# Tuning a minibinder against a Clostridioides helix-turn-helix regulator

The target was a helix-turn-helix transcriptional regulator from an unclassified Clostridioides, and the sequence used may be just one domain of it.

Target sequence: MAITEEEQKYLKSIIGKNEKYIRNNLRRQENRRNENGLTKKQQELLDLKKELFKFKVKGLSNRSIAKQLNINESKVRTTLKK

The starting design was a minibinder of 72 residues built from four helices.

Starting sequence: SNRLRRAVEAALDAMNAIAMNSSDIDEKARRLKEAVEEAGISPHELHEILHRYLNDPEVRELADIAIGMLLS

Predicted structure:
Amino acid sequence: MAITEEEQKYLKSIIGKNEKYIRNNLRRQENRRNENGLTKKQQELLDLKKELFKFKVKGLSNRSIAKQLNINESKVRTTLKK
Amino acid sequence: SNRLRRAVEAALDAMNAIAMNSSDIDEKARRLKEAVEEAGISPHELHEILHRYLNDPEVRELADIAIGMLLS
């Protein structure tokens, strides 16, 4: 994909600034875990969804993900749809 | 282009919502999908752009999650 030098400079700047902002929010969230209004069950579901999305970007099938996490393929499928 | 900028900004917004375990993650994911469609780029092209300029391993992981939502 062709990106102009001007666009590259802008993207580098905005991504870099947001990275620092997001790093600060990660730090705050570590200090406030379980104060975000989620039940324990909801937090566990969100954590699982995050793991599933990381595998999906790597190109793994639902079956491969299920085997790697030792859970049912149907649980992978339904969790990604929630 | 403005459309490419919007797609990158939408991804950054989604990454931040994920970092905060925010209740608006699903809304940010919808906006990200719309912005990517408007920009006419693939999720993988956007993923590569984000990883080109991100250095923090945990923030790069948030980009992985955001792009995974696009692919799901």
């Amino acid at each position: 994909m062709a990106i102009t030098e001007e666009e590259q400079k802008y993207l580098k700047s905005i991504i870099g600034k947001n990275e620092k902002y997001i790093r600060n929010n990660l730090r705050r969230q570590e200090n406030r875990r379980n104060e975000n209004g989620l039940t324990k069950k909801q937090q566990e579901l969100l954590d699982l969804k995050k793991e599933l999305f990381k595998f999906k970007v790597k190109g793994l099938s639902n079956r491969s993900i299920a085997k790697q996490l030792n859970i049912n393929e149907s649980k992978v499928r339904t969790t990604l749809k929630k | 282009s403005n459309r490419l900028r919007r797609a990158v900004e939408a991804a950054l917004d989604a990454m931040n919502a994920i970092a905060m375990n925010s209740s608006d993650i699903d809304e940010k994911a919808r906006r990200l999908k719309e912005a990517v469609e408007e920009a006419g780029i693939s999720p993988h092209e956007l993923h590569e752009i984000l990883h080109r300029y991100l250095n923090d391993p945990e923030v790069r992981e948030l980009a992985d999650i955001a792009i995974g939502m696009l692919l799901s």

All structures and binding effects here were computed, not measured, and could be mistaken.

The binder's first helix lay along the target's N-terminal helical stretch, from Tyr10 to Leu26. Binder residues 53 to 59, around the loop joining the third and fourth helices, met the same stretch between target Leu11 and Arg23. The fourth helix also reached a second patch, formed by target Lys50, Phe53, Lys54 and Val57. Every change below was made in the binder and judged against the current lead, initially the starting design.

## Candidate 1: L54D

Binder Leu54, in the loop after the third helix, rested against target Ile15 and Glu19. L54D was predicted to bind far more loosely than the current lead and was dropped.

The variant could not be placed on the target with confidence. Aspartate probably sacrificed the hydrophobic contact with Ile15, and it would also have put a negative charge beside Glu19.

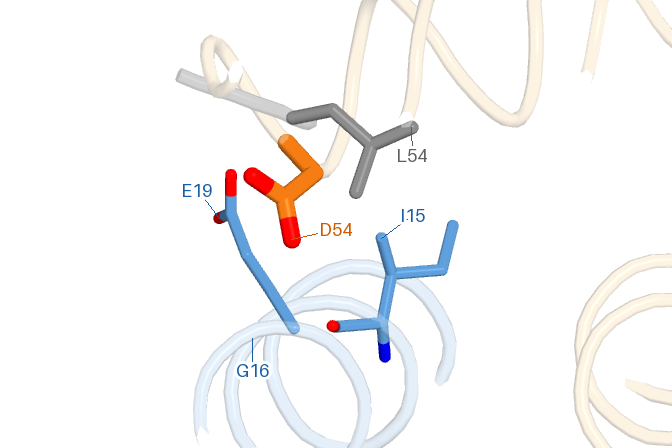
L54D laid onto the earlier design's pose near target Ile15, Gly16 and Glu19, with the old side chain gray, the new one orange and target residues blue. Each close-up shows one of several predicted models, with close polar atoms joined by dashes; the text goes by what most predictions agree on, which may be fewer bonds.

## Candidate 2: M69F

Binder Met69, late in the fourth helix, touched target Phe53. In the M69F variant, predicted recognition of the target was about equal to that of the current lead, so methionine stayed.

Phenylalanine kept the Phe53 contact and also reached target Lys49. Either large hydrophobic side chain seemed to serve here, with no evident reward for the extra reach.

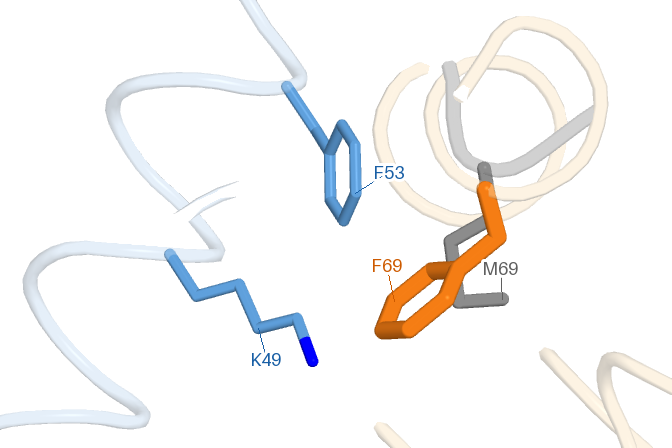
M69F with target Lys49 and Phe53.

## Candidate 3: L62N

Binder Leu62, in the fourth helix, sat against target Leu26. L62N strengthened predicted binding, and this candidate became the current lead.

The asparagine only grazed target Ile22 and Leu26. Elsewhere, binder Asn21 gained contacts with target Gln29 and Asn36, binder Val59 reached target Arg23, and binder Asp56 no longer had its charge close to target Glu19. Asparagine is smaller than leucine, so it may have let the surrounding interface settle more comfortably.

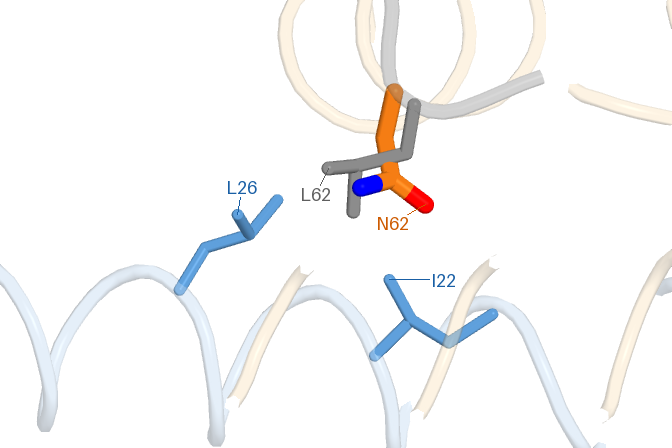
L62N with target Ile22 and Leu26.

## Candidate 4: A19M

Binder Ala19, near the end of the first helix, tucked against target Leu26. A19M came out far looser than the current lead in the prediction and was set aside.

Methionine touched target Tyr21, Ile22, Asn25 and Leu26, and its backbone hydrogen-bonded to Gln29. However, binder Met20 lost target Asn25, and binder Asn21 lost its packing against Gln29 and Asn36. The added bulk probably pushed these neighbors out of place.

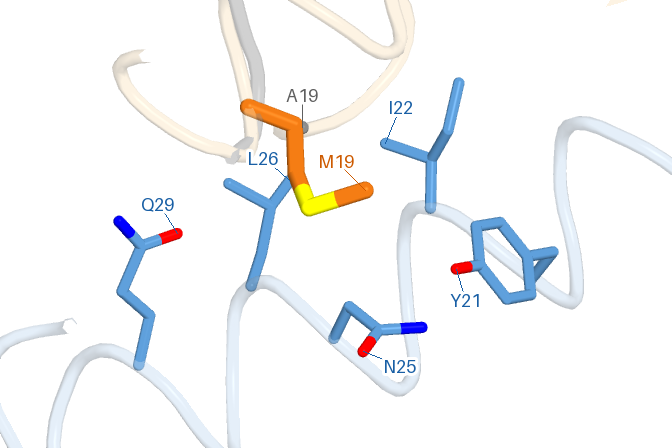
A19M with target Tyr21, Ile22, Asn25, Leu26 and Gln29.

## Candidate 5: L54K

This change returned to binder Leu54 and its contacts with target Ile15 and Glu19. With L54K, modelled recognition was much poorer than in the current lead, and leucine was retained.

Lysine still touched both residues and added hydrogen bonds to target Asn18 and the Ile15 backbone. Since both charges had now fared badly, repulsion from Glu19 could not be the whole story. The likelier explanation was that this site favored a hydrophobic side chain against Ile15.

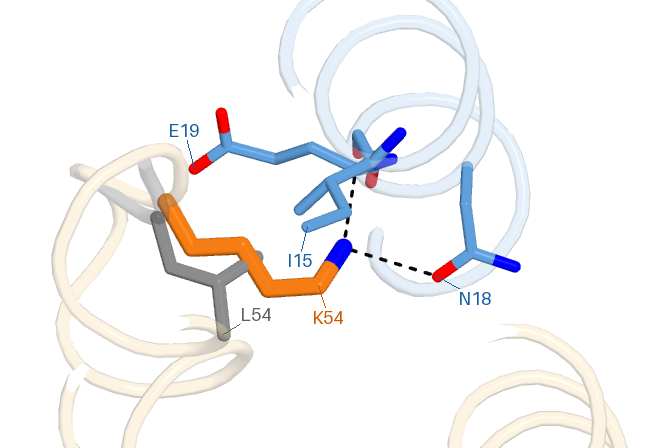
L54K with target Ile15, Asn18 and Glu19.

## Candidate 6: M20H

Binder Met20 closed the first helix and leaned on target Asn25. M20H weakened predicted binding and was not carried forward.

Histidine touched target Tyr21 and Asn25 and hydrogen-bonded to the latter. Meanwhile, binder Ile18 lost its backbone hydrogen bond to target Lys50, and binder Asn21 slipped from target Asn36. A rigid ring may have been harder to accommodate than flexible methionine.

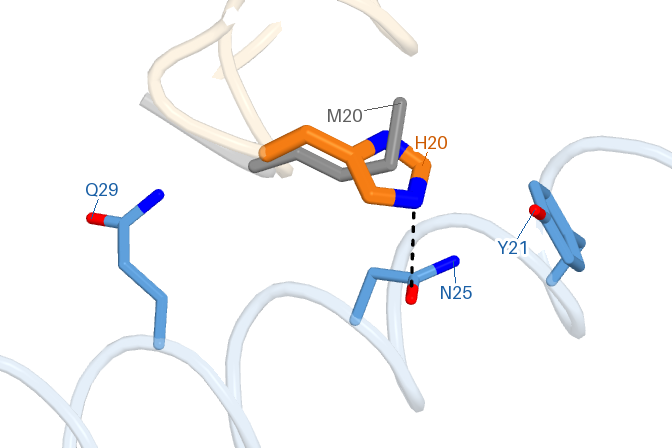
M20H with target Tyr21, Asn25 and Gln29.

## Candidate 7: N21H

Binder Asn21, in the loop after the first helix, touched target Gln29, Asn36 and Leu46 and hydrogen-bonded to Gln43 and Lys50. N21H was expected to bind more loosely than the current lead, which stayed in place.

Histidine hydrogen-bonded to Gln29 and still touched Leu46, but the bonds to Gln43 and Lys50 were gone. Binder Ile18 and Ile25 also lost their target contacts. The compact amide apparently fitted this polar junction better than a ring did.

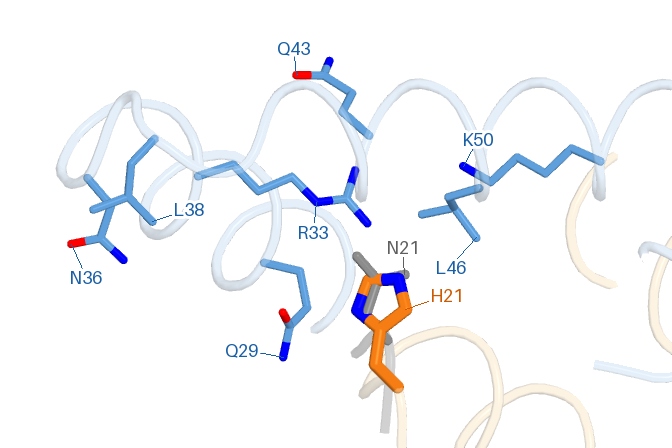
N21H with target Gln29, Arg33, Asn36, Leu38, Gln43, Leu46 and Lys50.

## Candidate 8: M15F

Binder Met15, in the first helix, packed against target Ile22. In the M15F variant, computed recognition fell below that of the current lead, and the change was discarded.

Phenylalanine still met Ile22, while binder Asn21 lost target Asn36. The contacts explained little, though the stiffer, bulkier ring may have fitted less well.

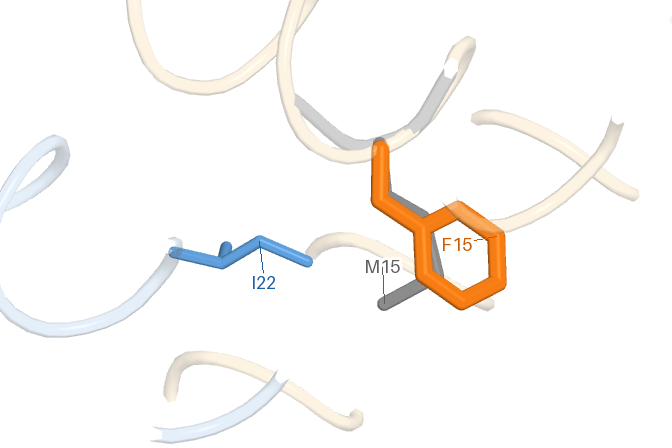
M15F with target Ile22.

## Candidate 9: V59N

Binder Val59, early in the fourth helix, nestled among target Glu19, Ile22 and Arg23. V59N sharply weakened predicted binding and was rejected.

No reliable arrangement of the complex emerged. Valine had probably supplied a snug nonpolar fit against Ile22 and the carbon portions of the charged side chains, which a polar amide could not reproduce.

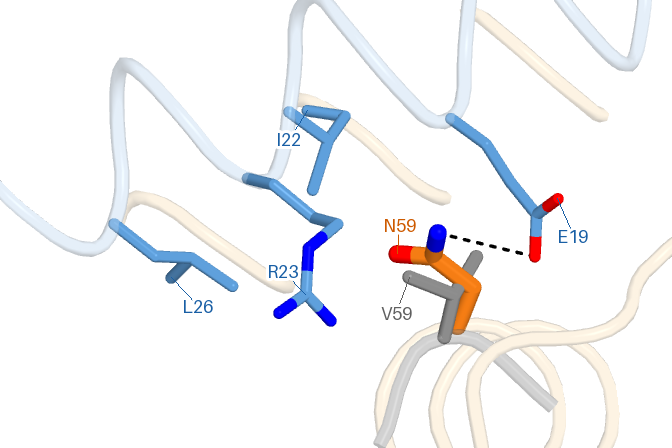
V59N with target Glu19, Ile22, Arg23 and Leu26.

## Candidate 10: A19V

Binder Ala19, the small side chain against target Leu26, was changed again. A19V was predicted to be looser than the current lead, so alanine remained.

Valine touched target Asn25 and Leu26, but binder Asn21 again lost its packing against target Gln29 and Asn36. The penalty was milder than with the larger methionine, suggesting that space here was limited.

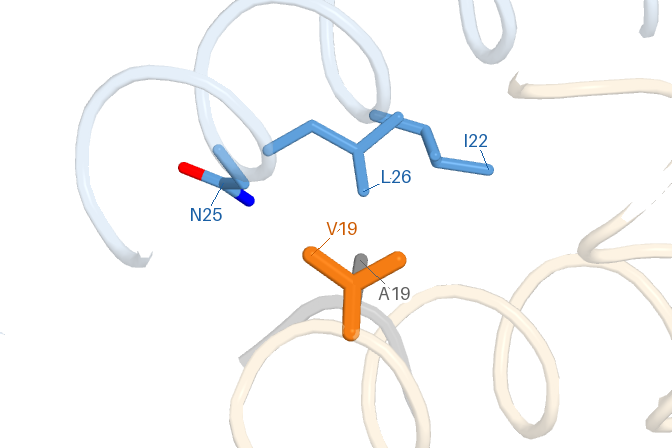
A19V with target Ile22, Asn25 and Leu26.

## Candidate 11: I67L

Binder Ile67, in the fourth helix, rested on target Val57. The I67L variant showed poorer predicted recognition than the current lead and was not kept.

Leucine held on to Val57, while binder Leu4 lost target Ile3 and binder Asn21 lost target Asn36. Different branching might have shifted the fit, but the local contact offered no clear explanation.

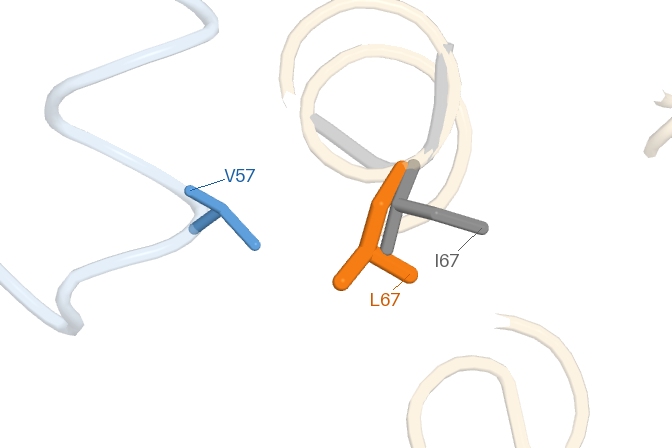
I67L with target Val57.

## Candidate 12: V59I

The next change revisited binder Val59, set among target Glu19, Ile22 and Arg23. V59I weakened modelled binding, and valine stayed.

Isoleucine kept those partners and added target Leu26. Binder Glu58 gained a salt bridge to Arg23, but binder Asp56 came close to the like charge of Glu19 again, and binder Asn21 lost target Asn36. Staying hydrophobic cost less than switching to asparagine, yet even one extra carbon seemed to disturb the fit.

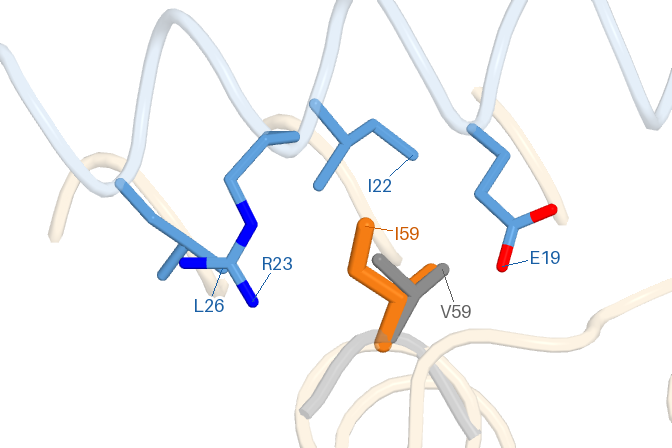
V59I with target Glu19, Ile22, Arg23 and Leu26.

## Candidate 13: N16V

Binder Asn16, in the first helix, lay against target Tyr21 and Ile22. N16V was computed to bind less tightly than the current lead and was left behind.

Valine touched the same residues, so the contacts did not account for the result. A polar side chain may simply have suited this spot, close to target Asn18 and Asn25.

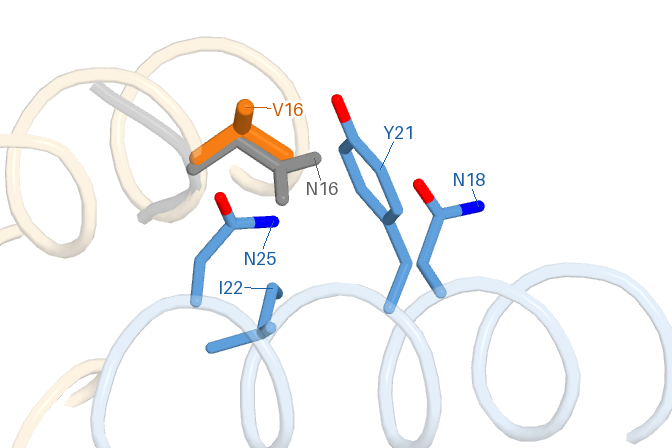
N16V with target Asn18, Tyr21, Ile22 and Asn25.

## Candidate 14: E9Q

Binder Glu9, in the first helix, hydrogen-bonded to target Tyr10. In the E9Q variant, predicted recognition improved, and this candidate became the current lead, with L62N still in place.

Glutamine gave up that hydrogen bond and merely brushed target Ile14 and Asn18. Binder Arg5 gained a salt bridge to target Glu7, while binder Leu4 lost target Ile3. Removing a negative charge one helical turn from Arg5 may have freed the arginine to pair with the target.

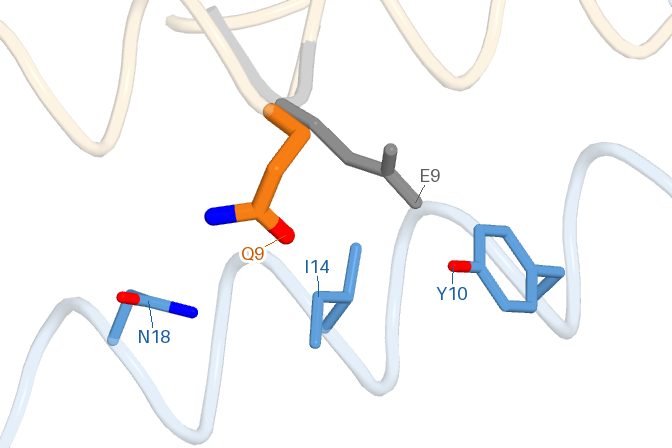
E9Q with target Tyr10, Ile14 and Asn18.

## Candidate 15: Y53H

Binder Tyr53, at the end of the third helix, covered target Leu11, Lys12 and Ile15. Y53H left predicted binding essentially unchanged, and tyrosine was kept.

Histidine touched the same residues, and binder Leu4 regained target Ile3. A smaller aromatic ring appeared sufficient for this surface.

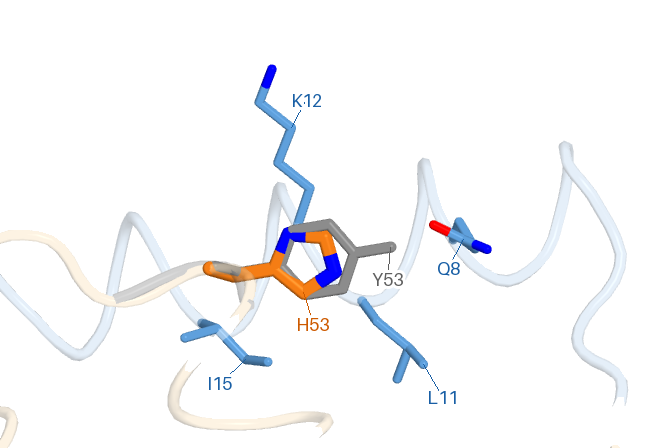
Y53H with target Gln8, Leu11, Lys12 and Ile15.

## Candidate 16: N55S

Binder Asn55, in the loop before the fourth helix, hydrogen-bonded to target Glu19 through its backbone. N55S was predicted to be looser than the current lead and was dropped.

The backbone bond survived, and binder Glu45 gained a contact with target Met1, neither of which explained the decline. Asparagine readily adopts the backbone angles of tight turns, so it may have helped shape the loop.

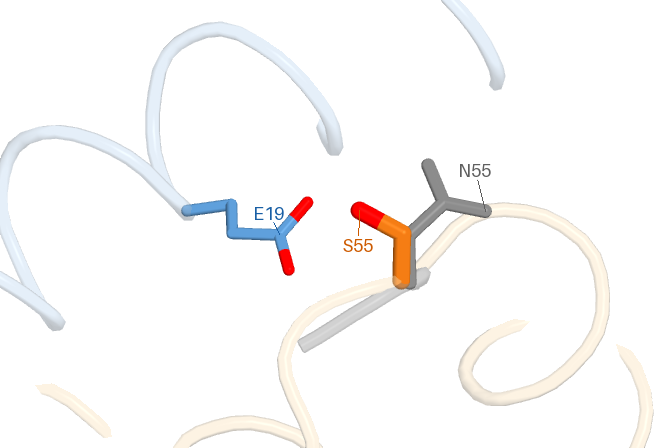
N55S with target Glu19.

## Candidate 17: S72Q

Binder Ser72, the C-terminal residue, touched target Phe53. With S72Q, expected recognition was poorer than in the current lead, so serine remained.

Glutamine reached target Leu80 as well as Phe53, and the backbone of binder Ala19 gained a hydrogen bond to target Gln29. But binder Ile18 lost target Lys50, and binder Ile25 lost target Leu46. The longer side chain may have tilted the binder away from those residues.

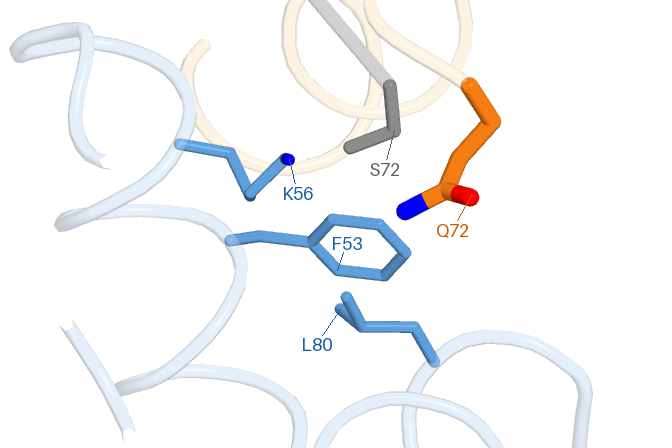
S72Q with target Phe53, Lys56 and Leu80.

## Candidate 18: E61I

Binder Glu61, in the fourth helix, packed against target Lys54 and formed a salt bridge with it. E61I weakened predicted binding and was not adopted.

Isoleucine made no lasting contact with the target. Losing the charge pair, with nothing to replace it, was the likely cause.

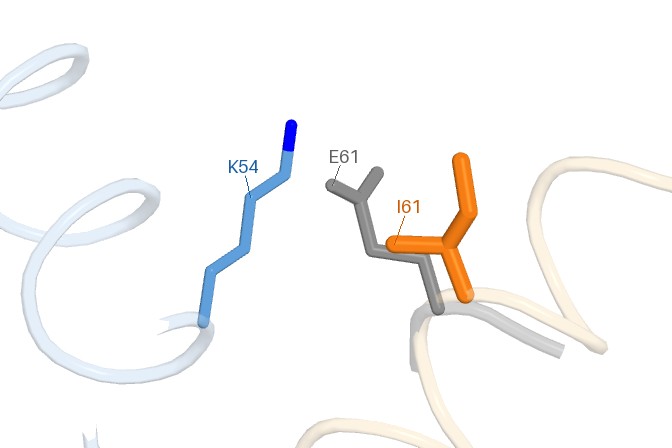
E61I with target Lys54.

## The resulting design

The best design overall was candidate 14, carrying L62N and E9Q. It was predicted to bind better than the starting design, with a confidently modelled interface.

Final sequence: SNRLRRAVQAALDAMNAIAMNSSDIDEKARRLKEAVEEAGISPHELHEILHRYLNDPEVRENADIAIGMLLS

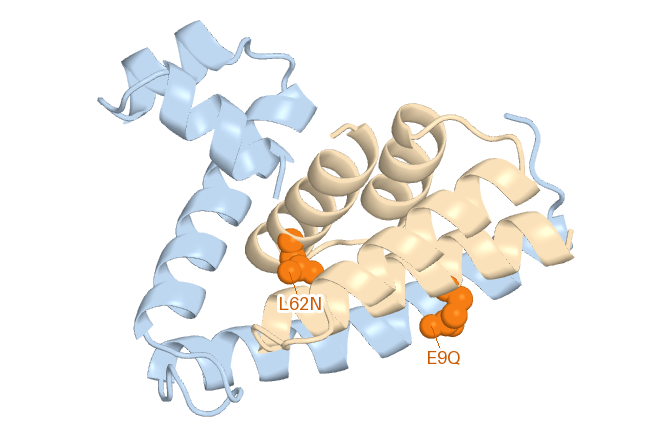
The whole final complex, with the target pale blue, the binder pale orange and the side chains that differ from the start as orange spheres.

## What this target wants from a binder

The predictions favored closely fitted nonpolar side chains along the target's Ile15, Ile22 and Leu26. On the binder, that meant leucine at 54, valine at 59, a small alanine at 19 and flexible methionine at 15. The largest predicted losses came from a charge at 54, a polar amide at 59 and a long side chain at 19.

Among polar contacts, they favored binder Asn21 bonding to target Gln43 and Lys50, and binder Glu61 pairing with target Lys54. Asparagine was also preferred at binder positions 16 and 55, for less clear reasons. On the target's Phe53 and Val57 patch, binder position 69 accepted methionine or phenylalanine, while Ile67 and a small Ser72 did better than their replacements. Binder position 53 accepted tyrosine or histidine.

At binder positions 9 and 62, the predictions favored neutral amides that made little direct contact, apparently allowing better interactions nearby. They argued against adding bulk just to touch more of the target, especially at binder positions 19 to 21, where larger side chains cost contacts in and around the adjoining loop.